The target is a DUF3846 domain-containing protein from Bacillus cereus.

Target sequence: MKNYIRVVLVEAGNPEIKIIEKWEHTLDTVQQFVGGMIQPIRVNSSVTLWMNEEGKMQQLEPNFNLLNKEGVPVDTVVGNVIIAGTNSEGDDVSLTDEEIELLQERFINRHMFQL

Starting minibinder sequence: MSEEEREEEEEELVFALKDFIMSLRIFFRLLLKDGKLPPESEEAIEMLKEAEKSDDPEEIIRKLIEVMEKLPKDYTSMRERMKELEEMLRQ

Modelled complex:
């Protein structure tokens, strides 16, 4: 059985985020999408963002700024991003409808994402 | 630094360490599913679960040092984050 999950793609240079209902979520597919070795960033206890850990060295296109919980910019995310759900065991799972709504709200300003 | 400020900094460090532990668990789960780690490396995940139960940042860091030895060396961002957390402990 292949593991397909619902994710959000945030492509650098694309003004809109994309909801993919059936993403085959593996190390290989994520690495191909982001263009290199991956690193996770936790959005919350059930949502994880995956990006290229070498994106700045590779001079990938800027995507959005990360804001801390106080609203202060703390980093720039470059290159393509995949956002997926995470269960308590650390497995990648589908984003829930509520998590999709959260992401859409957090990306109202497409170039700022508050953690 | 006041006692209240020290307590807040320690609480922030413990929170950051537990967040890093979960990031490592997520990462190791993906690597195991893709066959990048031998199945016997599930011990690293169990060590992370045990470290997550502690509130002592020195104990957490000692366990993380052992876990980081199992992380493929090509992944550098998590090693850099680990160094940042160790520096926070010394301050």
């Amino acid at each position: 059985m292949k593991n397909y999950i619902r994710v959000v793609l945030v492509e650098a240079g694309n003004p809109e985020i994309k909801i993919i209902e059936k993403w085959e979520h593996t190390l290989d597919t994520v690495q191909q999408f982001v263009g290199g070795m991956i690193q996770p960033i936790r959005v919350n206890s059930s949502v994880t963002l995956w990006m290229n850990e070498e994106g700045k060295m590779q001079q990938l296109e800027p995507n959005f700024n990360l804001l801390n919980k106080e609203g202060v910019p703390v980093d720039t995310v470059v290159g393509n991003v995949i956002i997926a759900g995470t269960n308590s065991e650390g497995d990648d799972v589908s984003l829930t409808d509520e998590e999709i709504e959260l992401l859409q709200e957090r990306f109202i300003n497409r170039h700022m994402f508050q953690l | 630094m006041s006692e209240e400020e020290r307590e807040e900094e320690e609480e922030e460090l413990v929170f950051a360490l537990k967040d890093f532990i979960m990031s490592l668990r997520i990462f190791f789960r993906l690597l195991l599913k893709d066959g990048k780690l031998p199945p016997e490396s599930e011990e690293a995940i169990e060590m992370l679960k045990e470290a997550e139960k502690s509130d002592d940042p020195e104990e957490i860091i000692r366990k993380l040092i052992e876990v980081m030895e199992k992380l493929p060396k090509d992944y550098t961002s998590m090693r850099e984050r680990m160094k940042e957390l160790e520096e926070m402990l010394r301050q």

All the structures and outcomes that follow were computed, not measured.

When it came to swapping the binder's Met78 to Tyr, predicted binding got worse. Met78, in helix 4, had rested against target Pro40, whereas Tyr78 could not be placed reliably. A rigid aromatic ring may have suited this spot less well than flexible methionine.

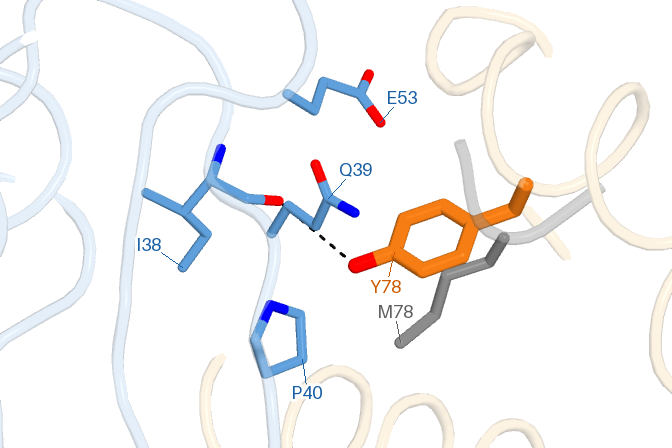
Met78 to Tyr near target Pro40 and Glu53, with the old side chain gray, the new one orange and target residues blue. Dashes in these pictures mark polar contacts in a single prediction; the text counts only contacts that most of the models share.

Swapping Leu30 to Met, in helix 1, raised predicted affinity. Leucine had touched target Thr26, Leu27 and Trp50. Methionine kept the latter two, and binder Thr76 gained a hydrogen bond to target Glu53. An unbranched chain perhaps fitted this hydrophobic patch more easily. This variant became the parent, the design on which further swaps were made.

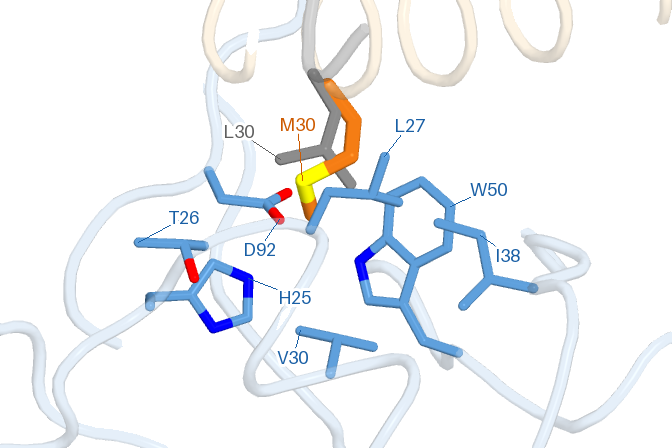
Leu30 to Met beside target Thr26, Leu27 and Trp50.

With Ser77 to Arg, in helix 4, the modelled complex seemed more loosely bound. Serine had hydrogen-bonded to target Glu53 through both backbone and side chain. Arginine merely lay against that glutamate, so the opposite charge apparently did not make up for the lost bonds.

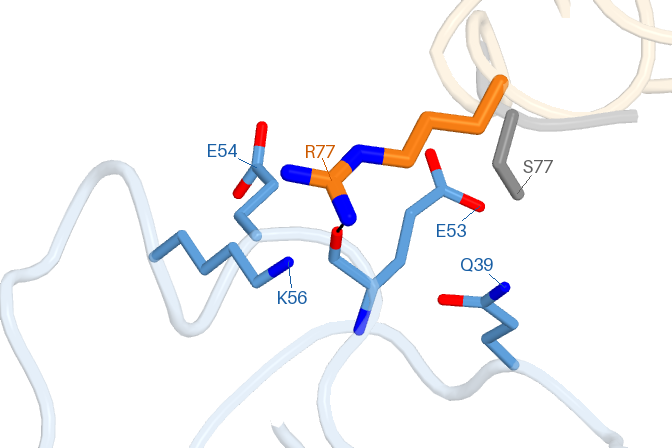
Ser77 to Arg near target Gln39, Glu53 and Lys56.

The prediction for Ile26 to Glu was a large loss in affinity. From helix 1, isoleucine had contacted target Arg42, Trp50, Thr86 and Gly90, but glutamate's position was uncertain. Burying a negative charge against tryptophan was probably costly.

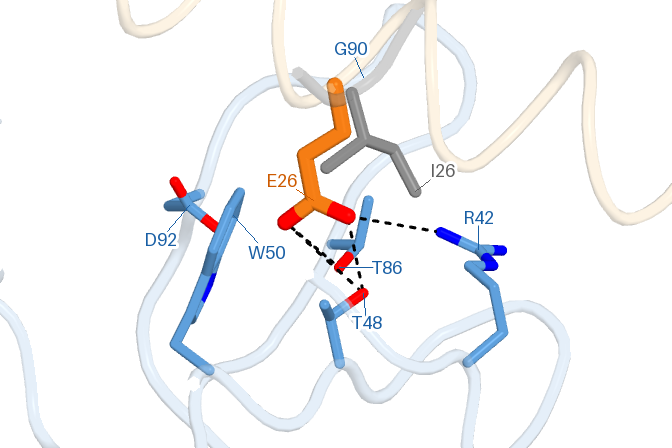
Ile26 to Glu among target Arg42, Trp50, Thr86 and Gly90.

For Arg29 to Ser, also in helix 1, the calculation gave severely impaired binding. Arginine had lain against target Gly90 and formed a salt bridge with Asp91. Serine, for which no dependable placement emerged, presumably lacked the reach and charge to replace it.

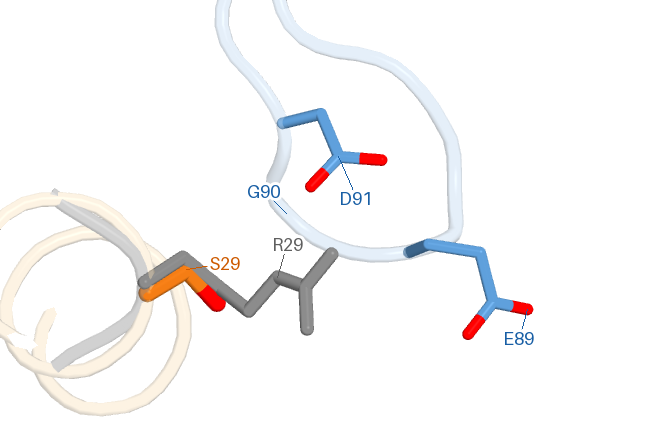
Arg29 to Ser beside target Glu89, Gly90 and Asp91.

When it came to Arg29 to Lys, predicted binding got better. Lysine preserved the contact with target Gly90 and the salt bridge to Asp91, and added a hydrogen bond to the Glu89 backbone. Nearby, binder Lys33 switched its salt bridge from target Asp91 to Asp92. The compact amine seemed to suit this acidic turn, and the variant became the parent.

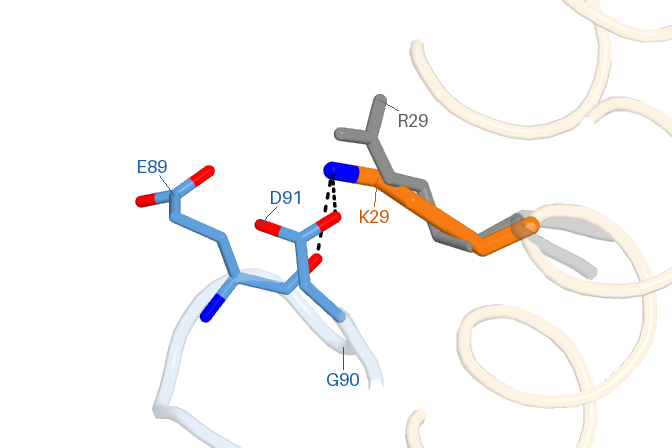
Arg29 to Lys beside target Glu89, Gly90 and Asp91.

Ser77 to Arg, repeated on this parent, lowered predicted affinity. Arginine kept the backbone hydrogen bond to target Glu53 and made another to Gln39, but sat near the like charge of target Lys56. Both serine's side-chain bond to Glu53 and one from binder Thr76 disappeared, suggesting that this site preferred a small hydroxyl.

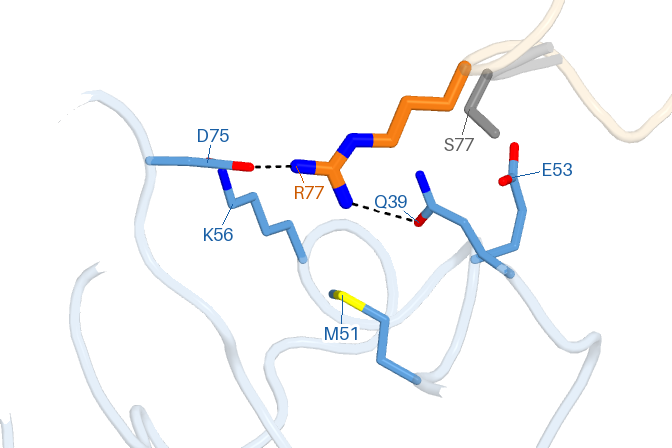
Ser77 to Arg near target Gln39, Glu53 and Lys56.

With Leu31 to Ile and Met78 to Leu together, the modelled complex seemed about as tightly bound. Ile31, in helix 1, touched target Leu27 as leucine had, while Leu78 let go of target Pro40. The swaps' separate effects could not be told apart, and neither was kept.

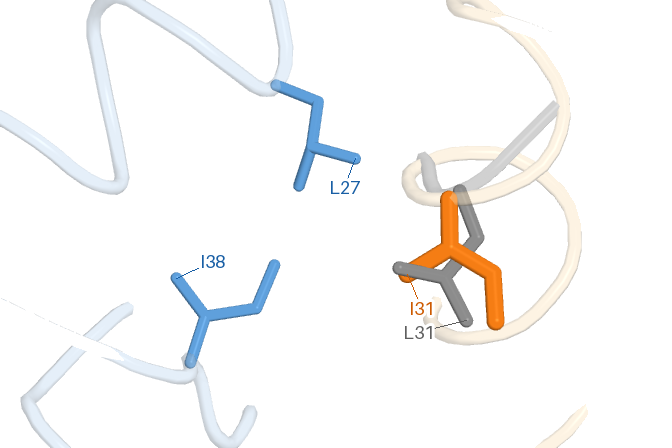
Leu31 to Ile beside target Leu27 and Ile38.

The prediction for Met30 to Ile was a loss in affinity. In this parent, methionine reached target His25, Leu27, Ile38 and Trp50, whereas isoleucine reached only Leu27 and Ile38. Branching close to the backbone probably left it too short to span the patch.

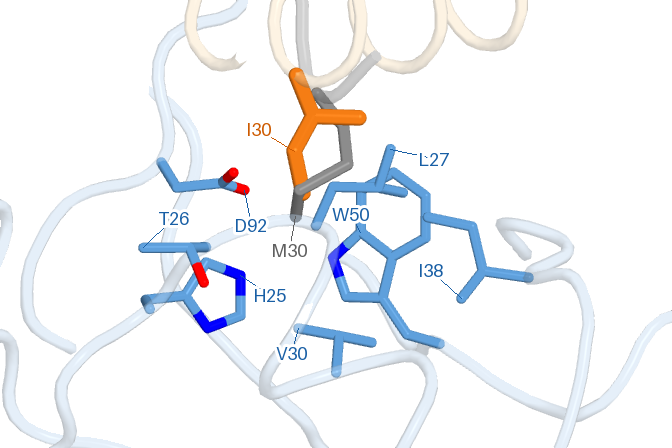
Met30 to Ile among target His25, Leu27, Ile38 and Trp50.

For Arg25 to Leu, in helix 1, the calculation gave essentially unaltered binding. Arginine had offered a hydrogen bond to the target's Ser88 backbone and a salt bridge to Glu89. Leucine instead leaned on Glu89 and Gly90, perhaps a fair exchange of polar bonds for packing. The parent kept arginine.

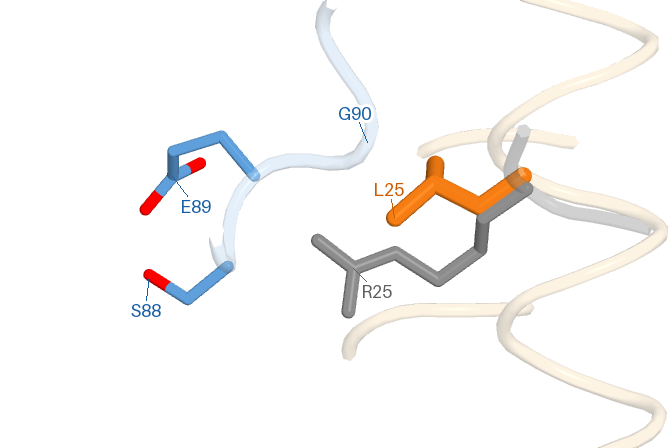
Arg25 to Leu beside target Ser88, Glu89 and Gly90.

When it came to Pro39 to Glu, predicted binding stayed about where it was. Neither residue at this helix 2 position made lasting contact with the target, so little effect was to be expected. Proline remained.

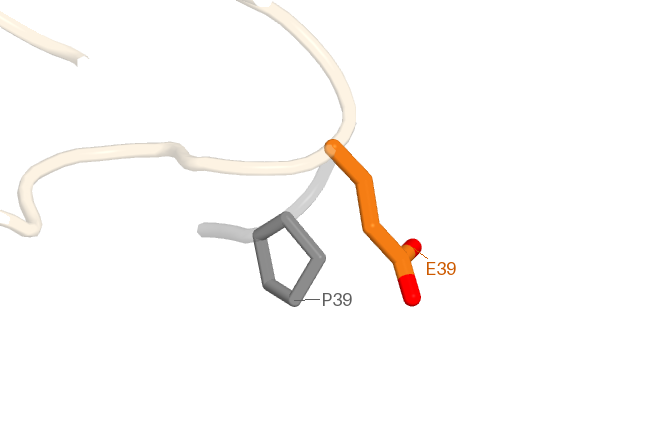
Pro39 to Glu, with no target residue close enough to draw.

Swapping Lys49 to Leu, also in helix 2, kept predicted affinity roughly unchanged. Lysine's salt bridge to target Glu89 vanished, and leucine put nothing in its place. That bridge probably contributed little, as is common for charge pairs exposed to water. The swap was not kept.

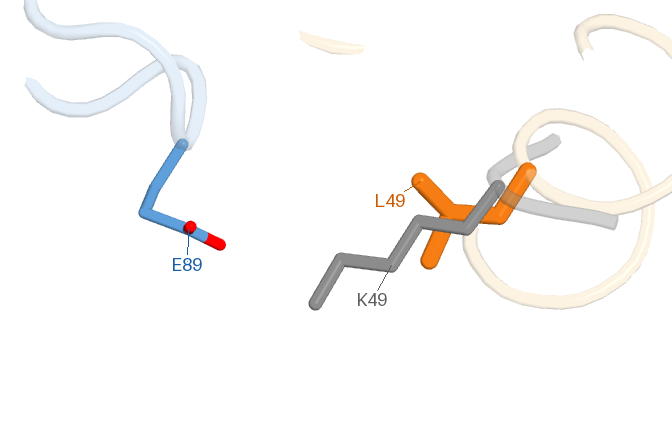
Lys49 to Leu near target Glu89.

With Leu31 to His, the modelled complex seemed more tightly bound. Leucine had touched only target Leu27, but histidine reached Ile38 too. Its flat ring may have covered more of this hydrophobic surface, outweighing the lost salt bridge between binder Lys33 and target Asp92. This variant became the parent.

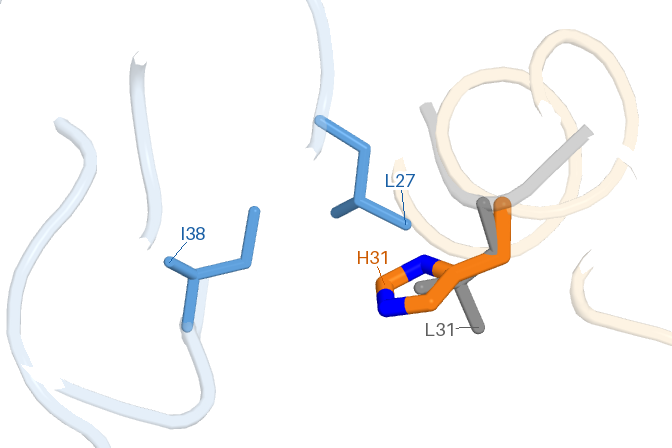
Leu31 to His beside target Leu27 and Ile38.

The prediction for Ser23 to Ala, in helix 1, was no real difference. Serine had only grazed target Pro40 and Arg42, while alanine settled against Arg42. The added contact was apparently too small to matter, and the parent stood.

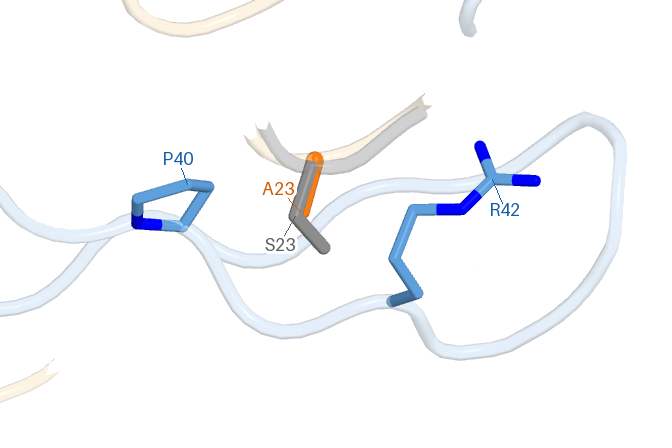
Ser23 to Ala beside target Pro40 and Arg42.

For Ile65 to Arg, the calculation gave much the same binding. This helix 3 position had no persistent target contact before or after, which likely explained the indifference. Isoleucine stayed.

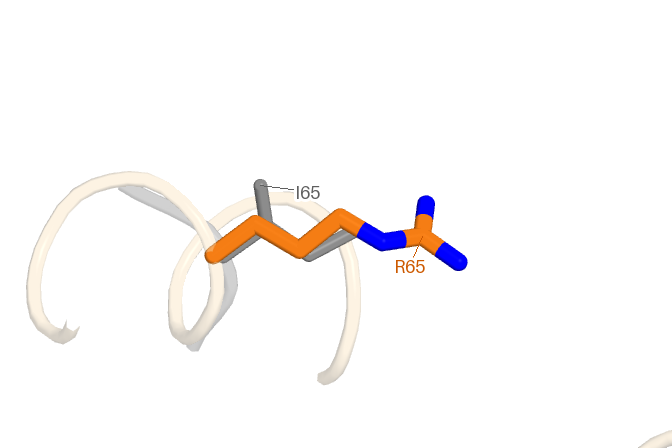
Ile65 to Arg, with no target residue close enough to draw.

When it came to Ser23 to Ala together with Ile26 to Ser, predicted binding got better. Ala23 met target Pro40 and Arg42. Ser26 gave up isoleucine's contacts with target Pro40 and Thr48, but still touched Trp50 and hydrogen-bonded to the Gly90 backbone. Binder Arg25 also gained a bond to the target's Glu89 backbone.

Since Ala23 alone had made little difference, the gain probably came from Ser26, by itself or in concert with alanine. Unlike glutamate, serine could offer a polar group here without bulk or charge. Both swaps passed into the parent.

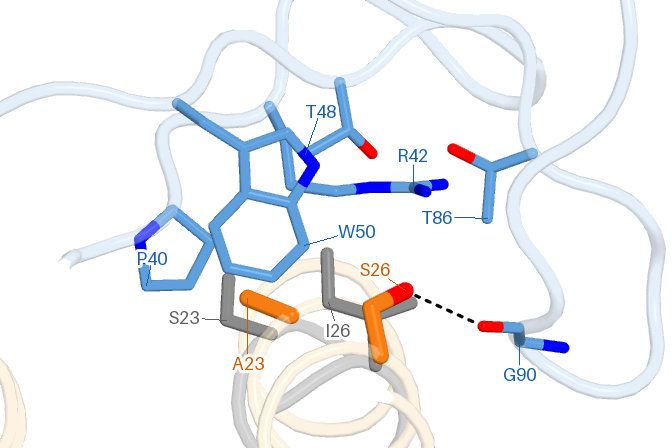
Ile26 to Ser and Ser23 to Ala near target Pro40, Arg42, Trp50 and Gly90.

Swapping Tyr75 to Leu, in the loop before helix 4, lowered predicted affinity. Tyrosine had lain against target Met37 and Glu53, which leucine only brushed. Binder Thr76 also lost a hydrogen bond to target Glu53, and binder Met78 left target Pro40, so the ring may have steadied this whole segment. The parent kept tyrosine.

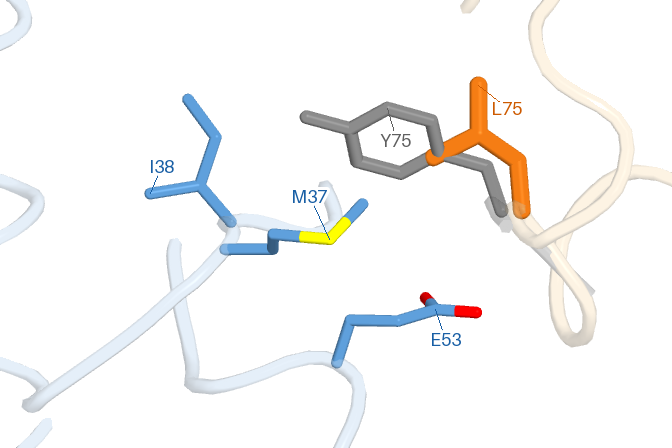
Tyr75 to Leu beside target Met37, Ile38 and Glu53.

The best design carried Ser23 to Ala, Ile26 to Ser, Arg29 to Lys, Leu30 to Met and Leu31 to His, all in helix 1. It was predicted to bind far better than the start, with a confidently modelled interface.

Final sequence: MSEEEREEEEEELVFALKDFIMALRSFFKMHLKDGKLPPESEEAIEMLKEAEKSDDPEEIIRKLIEVMEKLPKDYTSMRERMKELEEMLRQ

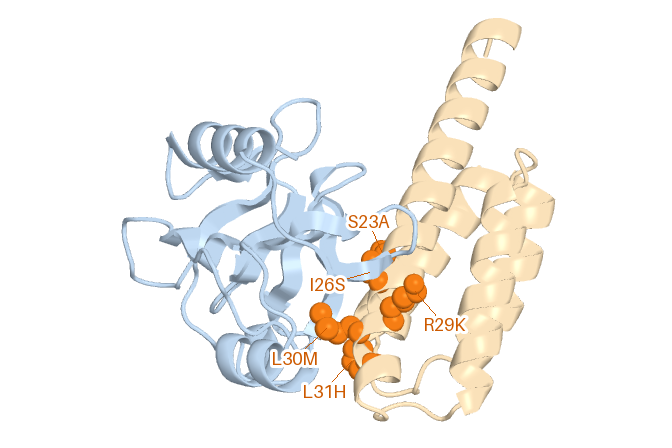
The final complex, with the target pale blue, the binder pale orange and the changed side chains as orange spheres.

The predictions favored a binder whose first helix served two kinds of surface. Against the hydrophobic patch of target Leu27, Ile38 and Trp50, they preferred flexible methionine at binder position 30 and a histidine ring at 31. At the acidic turn from target Ser88 to Asp91, they preferred a small hydroxyl at binder position 26, tested alongside Ala23, and a long positive side chain at 29, ideally lysine. Both bonded to the target's backbone.

A second anchor lay around target Met37 and Glu53, where the predictions favored keeping the binder's aromatic Tyr75 and small, hydrogen-bonding Ser77. Binder Asp19 formed a salt bridge with target Arg42 but was never varied, while the swaps tried at binder positions 25, 39, 49 and 65 mattered little.

The choices to avoid, by these predictions, were above all glutamate at binder position 26 and a short, uncharged residue at 29, followed by branched side chains at 30, leucine at 75, arginine at 77 and tyrosine at 78.